# Nanobody mutations at the interface with an HTH marR-type domain-containing protein

The target is an HTH marR-type domain-containing protein from Bacillales.

Target sequence: MNDENTVAHKLMIALRQLHRAQWQRSSEGNKPSEMTLMLSIGRHMKFKKEGPKVSEISRYLGLTPPTVTQLINSLEAKSMVERQADPTDRRVVRVLLTEQGKAVTRRAMVHRDASLQKLVEYLGEEESNQLADLLLKVHQFAQENPPPDLDRLQMNGDEKLD

Starting nanobody (the binder, numbered sequentially along its chain): QVQLVESGGGLVQAGGSLRLSCAASGSNEGFDSMGWYRQAPGKQRELVAVIDFLMPAFYADSVEGRSTISSDNAKNTVYLQLSSLKPEDTAVYYCNARLSKYRGGEEELDYWGQGTQVTVSS

The predicted pose of the binder on its target:
């Protein structure tokens, strides 16, 4: 019996291999970060008919406003999003999906759903349900037991988590 | 069958705070989102706050900066903390949960609680 190959080690390997899965590849000429931004706008608009502000997008993605602006510029140049002044305060800029952007995000969601369906067919329905249940338990564990801030473990205490 | 039960409503003085709770029961399915809407007399139901399990929380402009939504997935419960309450916050607050059966956003199942009254006196 050798404890060097524990179940914890097996989980680490499985998680790393999932992070490298090609599900995060570019789609229709858009980078993964650009697609994530477009999906966040589409999701926002399901709850609020007006598009999000740059500050809201920055919060949604965990990115700085300059980085968000760069992504918006790139997507605007591809006609995926457009900027509009807020109807009640012209100094506020909101970002919306164009019709082309809506079509691209819809196709991306269809592809993701199809990929998940293929996964269910591969694993089988019972095992897929068990996996979903376990992933939800892992999510709950992570919320109750936040991982240590790895940036705080670096030398000289370069703390970035507030 | 899914049931959403709200609690924590009541009468509060302006400037005060409330914590609303919503517990989901009767489902083994994970929701895409859970959140809070409100309806004042004579007005349409409007978003207050929602946790989207794929993205960070969304807040209505009217409560931004004075509200916090959080979740306890072990209890299948979401909480809404409202502070600096105003008479305009008087409404019935409804818990909502959404579950997507068909991706693409066009065929989502919405579940609603019966609502809890919040009254803010001046």
């Amino acid at each position: 019996m050798n404890d060097e190959n524990t179940v914890a080690h097996k989980l680490m390997i499985a998680l790393r291999q999932l992070h490298r899965a090609q599900w995060q590849r570019s789609s229709e000429g858009n980078k993964p970060s650009e697609m994530t931004l477009m999906l966040s706008i589409g999701r926002h608009m399901k709850f609020k008919k007006e598009g999000p502000k740059v500050s809201e997008i920055s919060r949604y993605l965990g990115l700085t406003p300059p980085t968000v602006t760069q992504l918006i510029n790139s997507l605007e140049a591809k006609s995926m999003v457009e900027r509009q002044a807020d109807p009640t305060d012209r100094r506020v800029v909101r970002v919306l999906l164009t019709e082309q952007g809506k079509a691209v995000t819809r196709r991306a969601m269809v592809h993701r759903d199809a990929s998940l369906q293929k996964l269910v067919e591969y694993l089988g329905e019972e095992e897929s349900n068990q996996l979903a249940d376990l992933l939800l338990k892992v999510h709950q564990f992570a919320q109750e037991n936040p991982p240590p801030d790895l940036d705080r473990l670096q030398m000289n205490g370069d703390e970035k988590l507030d | 069958q899914v049931q959403l039960v709200e609690s924590g409503g009541g009468l509060v003085q302006a400037g005060g705070s409330l914590r609303l709770s919503c517990a989901a029961s009767g489902s083994n399915e994970g929701f895409d989102s859970m959140g809070w809407y409100r309806q004042a007399p004579g007005k349409q139901r409007e978003l207050v706050a929602v946790i989207d399990f794929l993205m960070p929380a969304f807040y209505a402009d009217s409560v931004e900066g004075r509200s916090t939504i959080s979740s306890d997935n072990a209890k299948n419960t979401v909480y809404l903390q409202l502070s600096s309450l105003k008479p305009e916050d008087t409404a019935v607050y409804y818990c909502n949960a959404r579950l997507s059966k068909y991706r693409g956003g066009e065929e989502e199942l919405d579940y609603w609680g019966q609502g809890t009254q919040v009254t803010v006196s001046s």

All structures and outcomes here are computed, so each verdict reflects a predicted interface and not a measured affinity.

## The binder's CDR loops

Step 1 changes F to Y at position 58 and Y to E at position 59 in CDR2, and the variant ranks level with the start. The starting binder cannot be placed reliably on the target. In the variant, Y58 rests against target H44 and E56, while E59 finds no lasting partner. Neither mutation is kept.

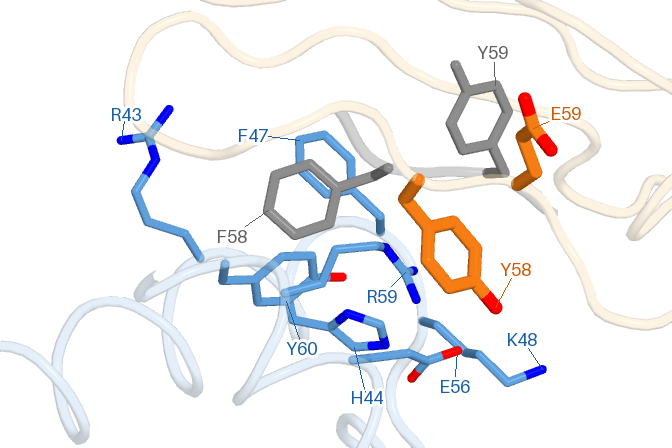
F to Y at position 58 and Y to E at position 59 near target H44, F47 and E56, with old side chains in gray, new ones in orange and target residues in blue. Throughout, dashed lines are the polar contacts of just the one model drawn; the text follows the consensus of the predictions, so the two can differ.

Step 2 combines D to Q at position 52 and M to A at position 55 in CDR2 with R to Y at position 98 in CDR3. It scores below the start. Neither design has a dependable binding mode, so contacts cannot explain the drop.

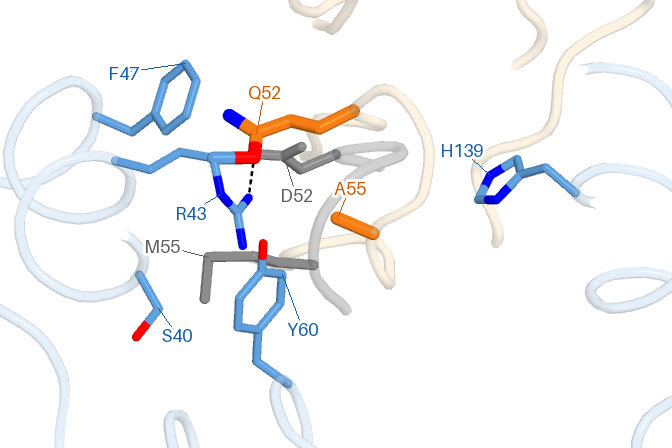
D to Q at position 52 and M to A at position 55, with target S40, R43, F47 and Y60.

In step 3, S to N at position 33 in CDR1 is predicted to be damaging. The side chain becomes a larger amide, but the placement stays too uncertain to show why that matters.

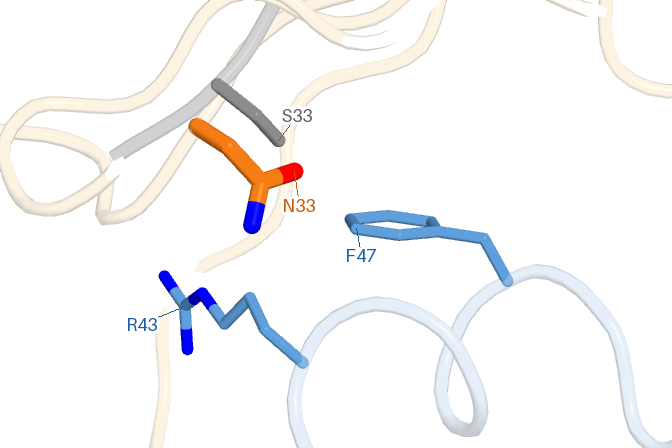
S to N at position 33, with target R43 and F47.

Step 4 makes D to W at position 52, and predicted affinity decreases. A bulky aromatic group replaces a small acidic one. Lost charge or added bulk could be responsible, though no trustworthy complex is available to distinguish them.

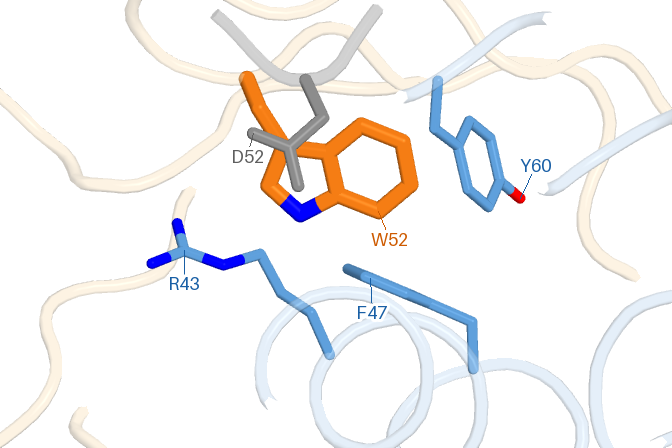
D to W at position 52, with target R43, F47 and Y60.

Step 5, R to P at position 103 in CDR3, is predicted to be tolerated, with no clear gain. Proline removes a positive charge and restricts the backbone, yet the binder's placement remains unsettled. The start is still the running best.

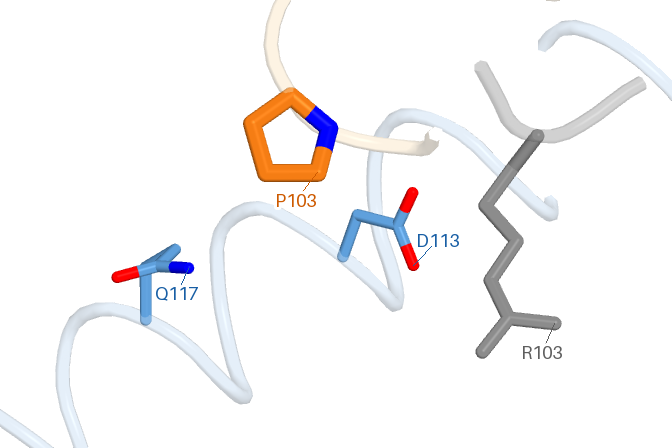
R to P at position 103 near target D113 and Q117, with the old binder superposed on the new pose.

Step 6 joins S to N at position 33, R to P at position 98 and Y to F at position 102, and it ranks worse. Again there are no reliable contacts to interpret. N33 is unfavorable alone in step 3, so this result says little about the two CDR3 mutations.

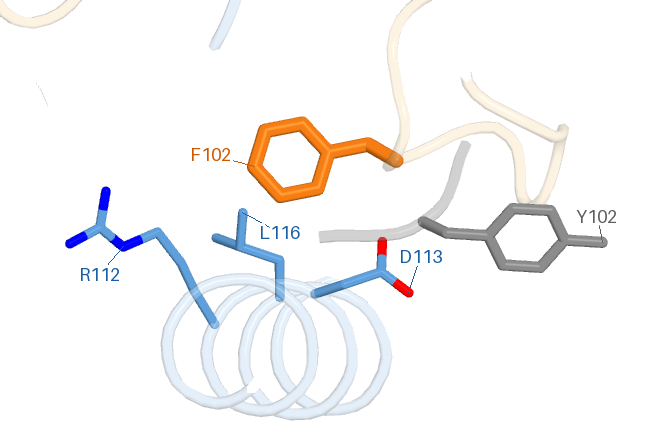
Y to F at position 102 near target R112, D113 and L116, with the old binder superposed on the new pose.

## CDR2 and CDR3 against the target's helices

Step 7 introduces I to W at position 51, F to Y at position 58 and E to D at position 106. The set is predicted to be advantageous and becomes the running best. A defined binding mode appears, with binder W51 against target Q143 and binder Y58 against target H44, F47 and E56. Binder D106 forms a salt bridge with target R106. Tyrosine offers a ring for the aromatic neighbors and a hydroxyl compatible with polar ones, while aspartate complements arginine. No single mutation can be credited.

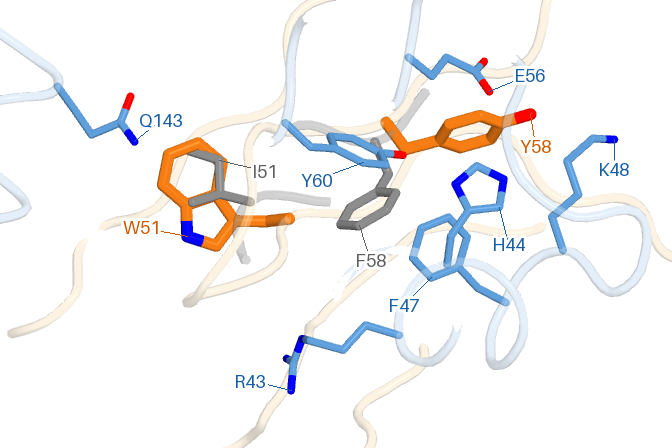
F to Y at position 58 and I to W at position 51, with target H44, F47, E56 and Q143.

Step 8 pairs Y to R at position 102 with R to V at position 103, and predicted affinity is essentially unchanged. Binder Y102 only grazes target D113, and R102 has no persistent contact. Binder V103 sits against target M109, V110 and D113, whereas R103 merely brushes R106, V110 and D113. Valine appears to suit this partly nonpolar surface, but the pair brings no net gain and is set aside.

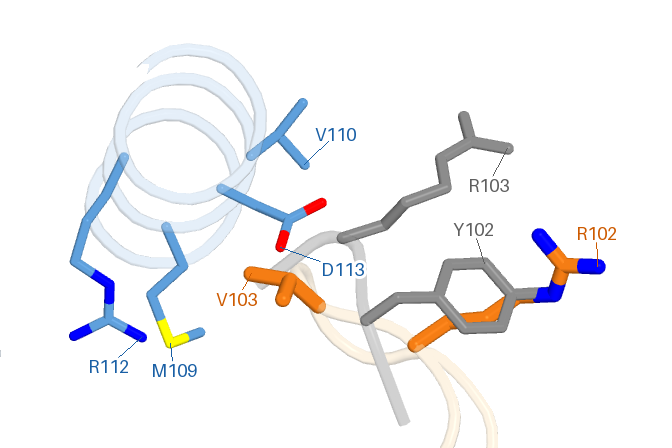
R to V at position 103 and Y to R at position 102, with target M109, V110, R112 and D113.

With D to G at position 52, L to I at position 54 and D to L at position 106, step 9 scores far below the running best. Beforehand, binder D52 forms a salt bridge with target R43, binder L54 leans on the same arginine, and binder D106 pairs with target R106. The variant lacks both carboxylates and can no longer be placed with confidence.

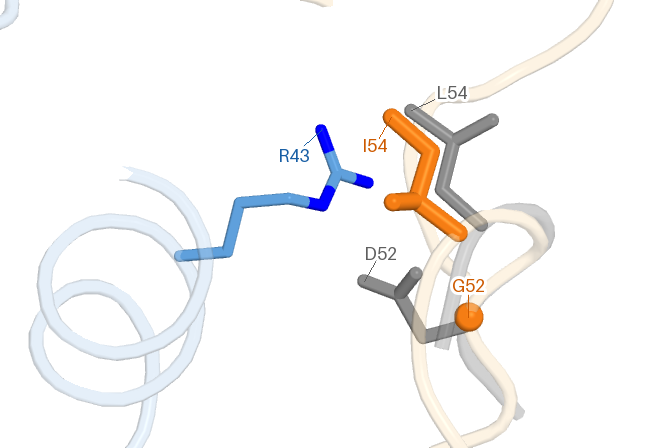
D to G at position 52 and L to I at position 54 near target R43, with the variant superposed on the earlier design's pose.

Step 10 tests L to I at position 54 alone, which is predicted to be tolerated. Both isomers lie against target R43, and L54 stays. This suggests that the large loss in step 9 comes from removing one or both aspartates.

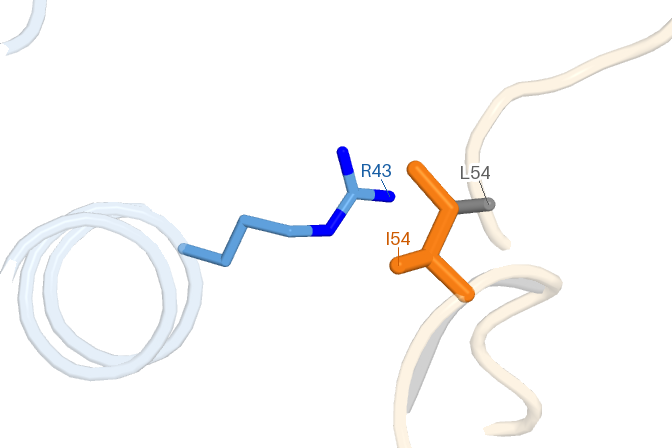
L to I at position 54, with target R43.

Step 11 makes P to N at position 56, A to E at position 57 and R to V at position 103. Predicted affinity increases, and all three are carried forward. Binder N56 keeps the proline's contact with target Y60. Binder E57 makes a backbone hydrogen bond to target R59, which A57 only skims, and binder V103 settles against target D113.

The binder also shifts. Its F53 meets target R43, its Y58 reaches target Y60, and its Y59 gains a backbone hydrogen bond to target K48. Binder M55 leaves target S40, R43 and Y60. Replacing proline may let CDR2 reseat itself, though the mutations are not tested separately.

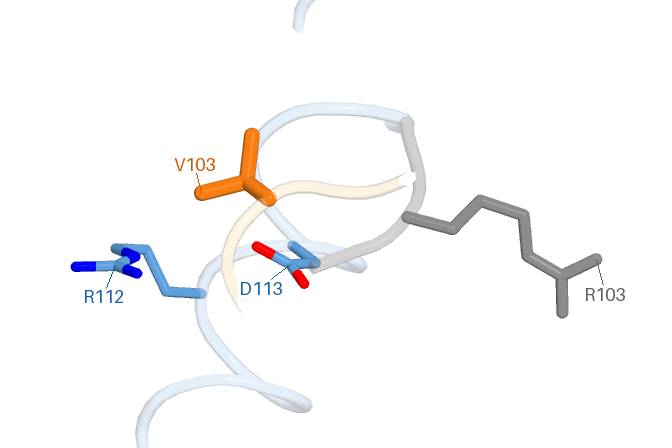
R to V at position 103 near target R112 and D113, with the old binder superposed on the new pose.

Step 12, W to I at position 51, restores the original residue and scores above the running best, which it replaces. By now binder W51 has no lasting contact with the target, and I51 has none either. Contacts therefore do not explain the gain, although isoleucine may fit the nanobody's own fold better.

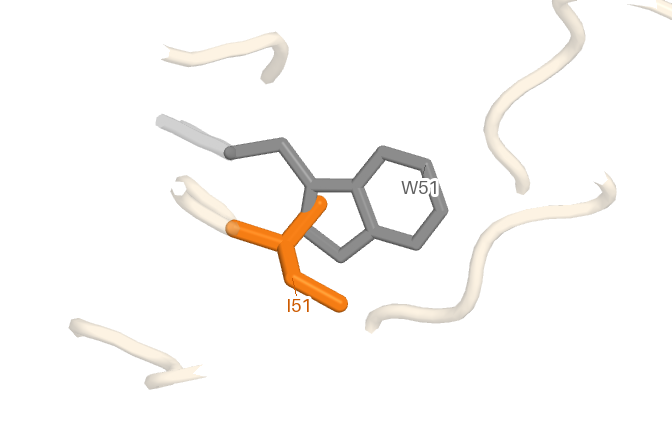
W to I at position 51, with no target residue close enough to be drawn.

## Aromatic and charged contacts around target F47

Step 13 changes N to D at position 56 and Y to E at position 58, and it ranks far worse. In the running best, binder N56 touches target Y60, and binder Y58 nestles among target H44, F47 and Y60. The variant has no well-defined placement. A likely cause is that glutamate cannot replace a ring in this aromatic patch, and the added acids may also be repelled by target E56.

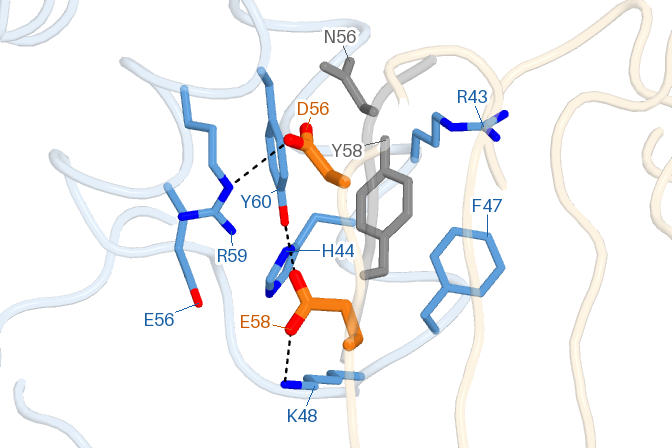
Y to E at position 58 and N to D at position 56, with target H44, F47, E56 and Y60.

In step 14, D to Q at position 52 together with Y to L at position 102 is predicted to be damaging. The salt bridge from binder D52 to target R43 gives way to glancing contacts of Q52 with R43 and F47. Binder L102 sits closer against target D113 than Y102 does. Binder L54 also gains target L136 and H139, and binder M55 regains target R43. These additions apparently fail to offset the lost charge pair, in keeping with the poor showing of every variant lacking D52.

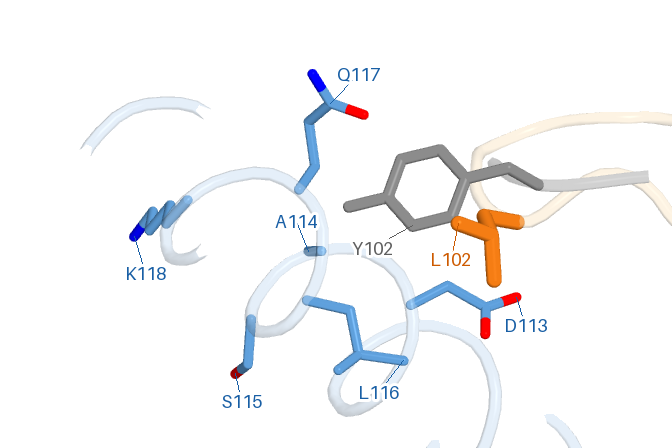
Y to L at position 102, with target D113, L116 and Q117.

Step 15 combines Y to R at position 58, R to Q at position 98 and E to D at position 108, and predicted affinity decreases sharply. Before the change, binder Y58 fills the aromatic patch, binder R98 lightly touches target K46 and F47, and binder E108 forms a salt bridge with K46. Afterward, the binding mode is uncertain. Together with step 13, this suggests that neither charge substitutes for the ring at position 58, although the shorter D108 might also struggle to reach the lysine.

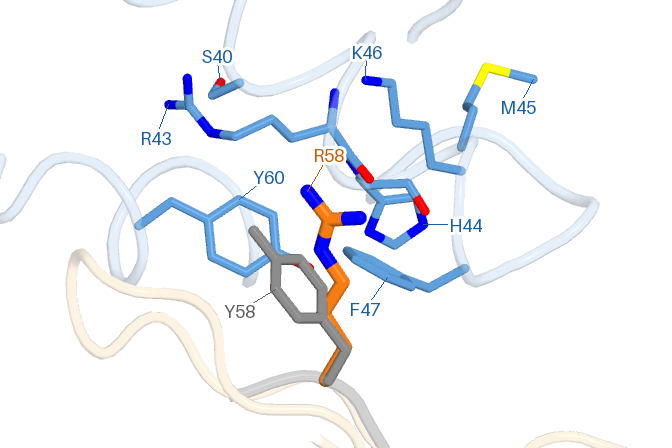
Y to R at position 58 near target H44, F47 and Y60, with the variant superposed on the earlier design's pose.

## CDR1 and CDR3 near target L136 and D113

Step 16 makes G to I at position 30 in CDR1 and D to N at position 110 in CDR3. It ranks better and becomes the running best. Binder G30 has no regular partner, whereas I30 makes a hydrophobic contact with target L136. Binder R98 also rests more firmly on target F47. Binder position 110 has no stable target contact in either form, so I30 is the more plausible contributor, though it is not isolated.

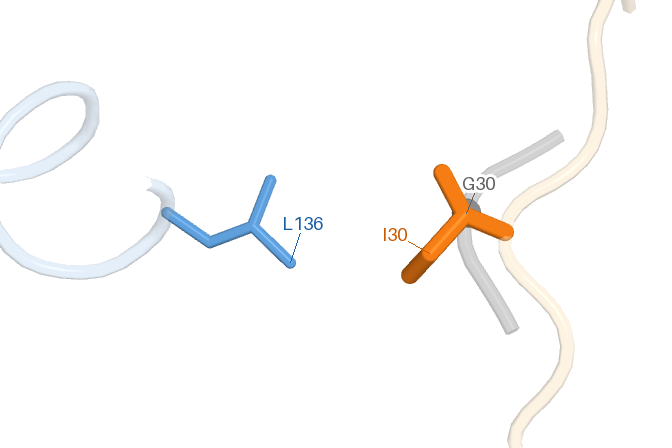
G to I at position 30, with target L136.

Step 17, G to T at position 104 with L to E at position 109, is predicted to be advantageous, and both mutations are retained. Binder T104 preserves the glycine's backbone hydrogen bond to target D113 and adds contacts with target R106, M109 and V110. Its small branched side chain plausibly covers surface that glycine leaves bare. Elsewhere, binder D32 gains salt bridges with target R43 and K46, and binder D52 fits more closely against R43. Binder position 109 does not engage the target before or after, although an indirect effect is possible.

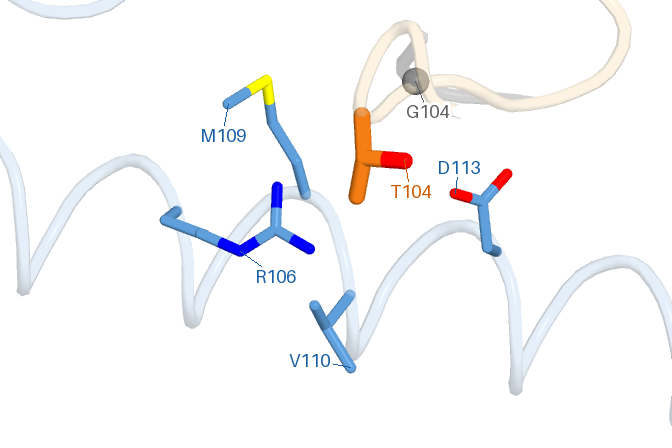
G to T at position 104, with target R106, M109, V110 and D113.

Step 18 changes Y to D at position 102 and D to I at position 106, and it scores below the running best. Binder Y102 now lies against target D113, while D102 hardly reaches it and brings a like charge. Binder I106 still touches target R106 but cannot form the aspartate's salt bridge. Binder R98 also loses its close contact with target K46, and binder V103 loses target M109 and R112. Either mutation could account for the decline.

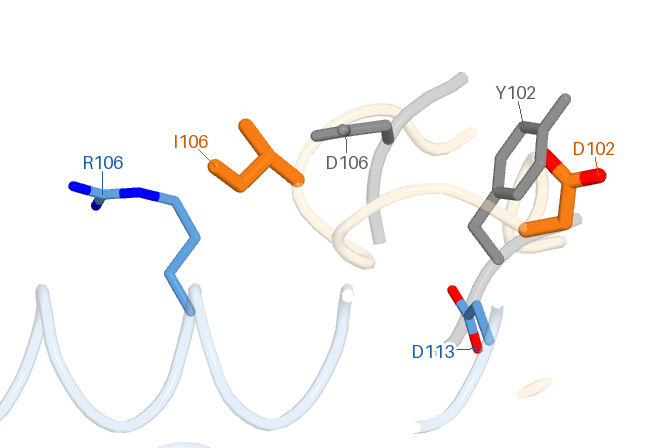
D to I at position 106 and Y to D at position 102, with target R106 and D113.

## The complete interface

The overall best is the design from step 17, which ranks far better than the start and has a confidently predicted interface. It differs from the start at I30, N56, E57, Y58, V103, T104, D106, E109 and N110.

Final nanobody sequence: QVQLVESGGGLVQAGGSLRLSCAASGSNEIFDSMGWYRQAPGKQRELVAVIDFLMNEYYADSVEGRSTISSDNAKNTVYLQLSSLKPEDTAVYYCNARLSKYVTGDEEENYWGQGTQVTVSS

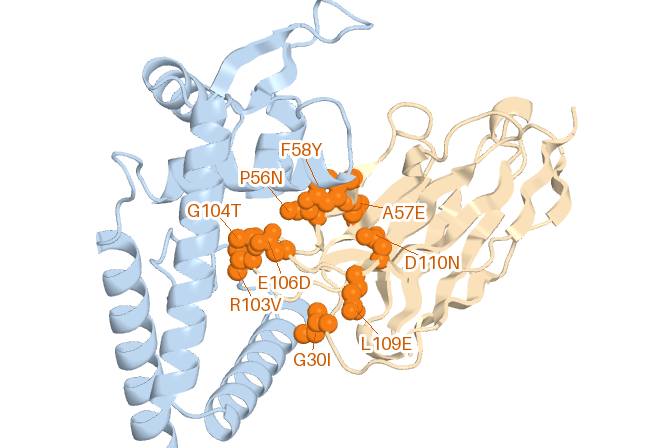
The whole final complex, with the target in pale blue, the binder in pale orange and side chains that differ from the start as orange spheres.

The predictions favor acidic binder residues facing the target's basic side chains. Binder D52 pairs with target R43, D32 with R43 and K46, E108 with K46, D106 with R106, and framework D61 with K48 and R94. The evidence is strongest for position 52, although most of it comes from combined mutations.

They also favor an aromatic residue at binder position 58, where tyrosine meets target H44, F47 and Y60, beside backbone hydrogen bonds from binder E57 and Y59 to target R59 and K48. In CDR3, the compact branched side chains of V103 and T104 suit the target helix from R106 to D113, and both residues form backbone hydrogen bonds with D113. A hydrophobic residue at binder position 30 reaches target L136, and leucine or isoleucine serves equally at position 54.

On the computed evidence, the changes to avoid are removing the acid at binder position 52 or 106, placing a charge at position 58, and probably putting an acid at position 102 beside target D113. Asparagine at position 33 is disfavored in the starting design, and isoleucine is preferred to tryptophan at position 51.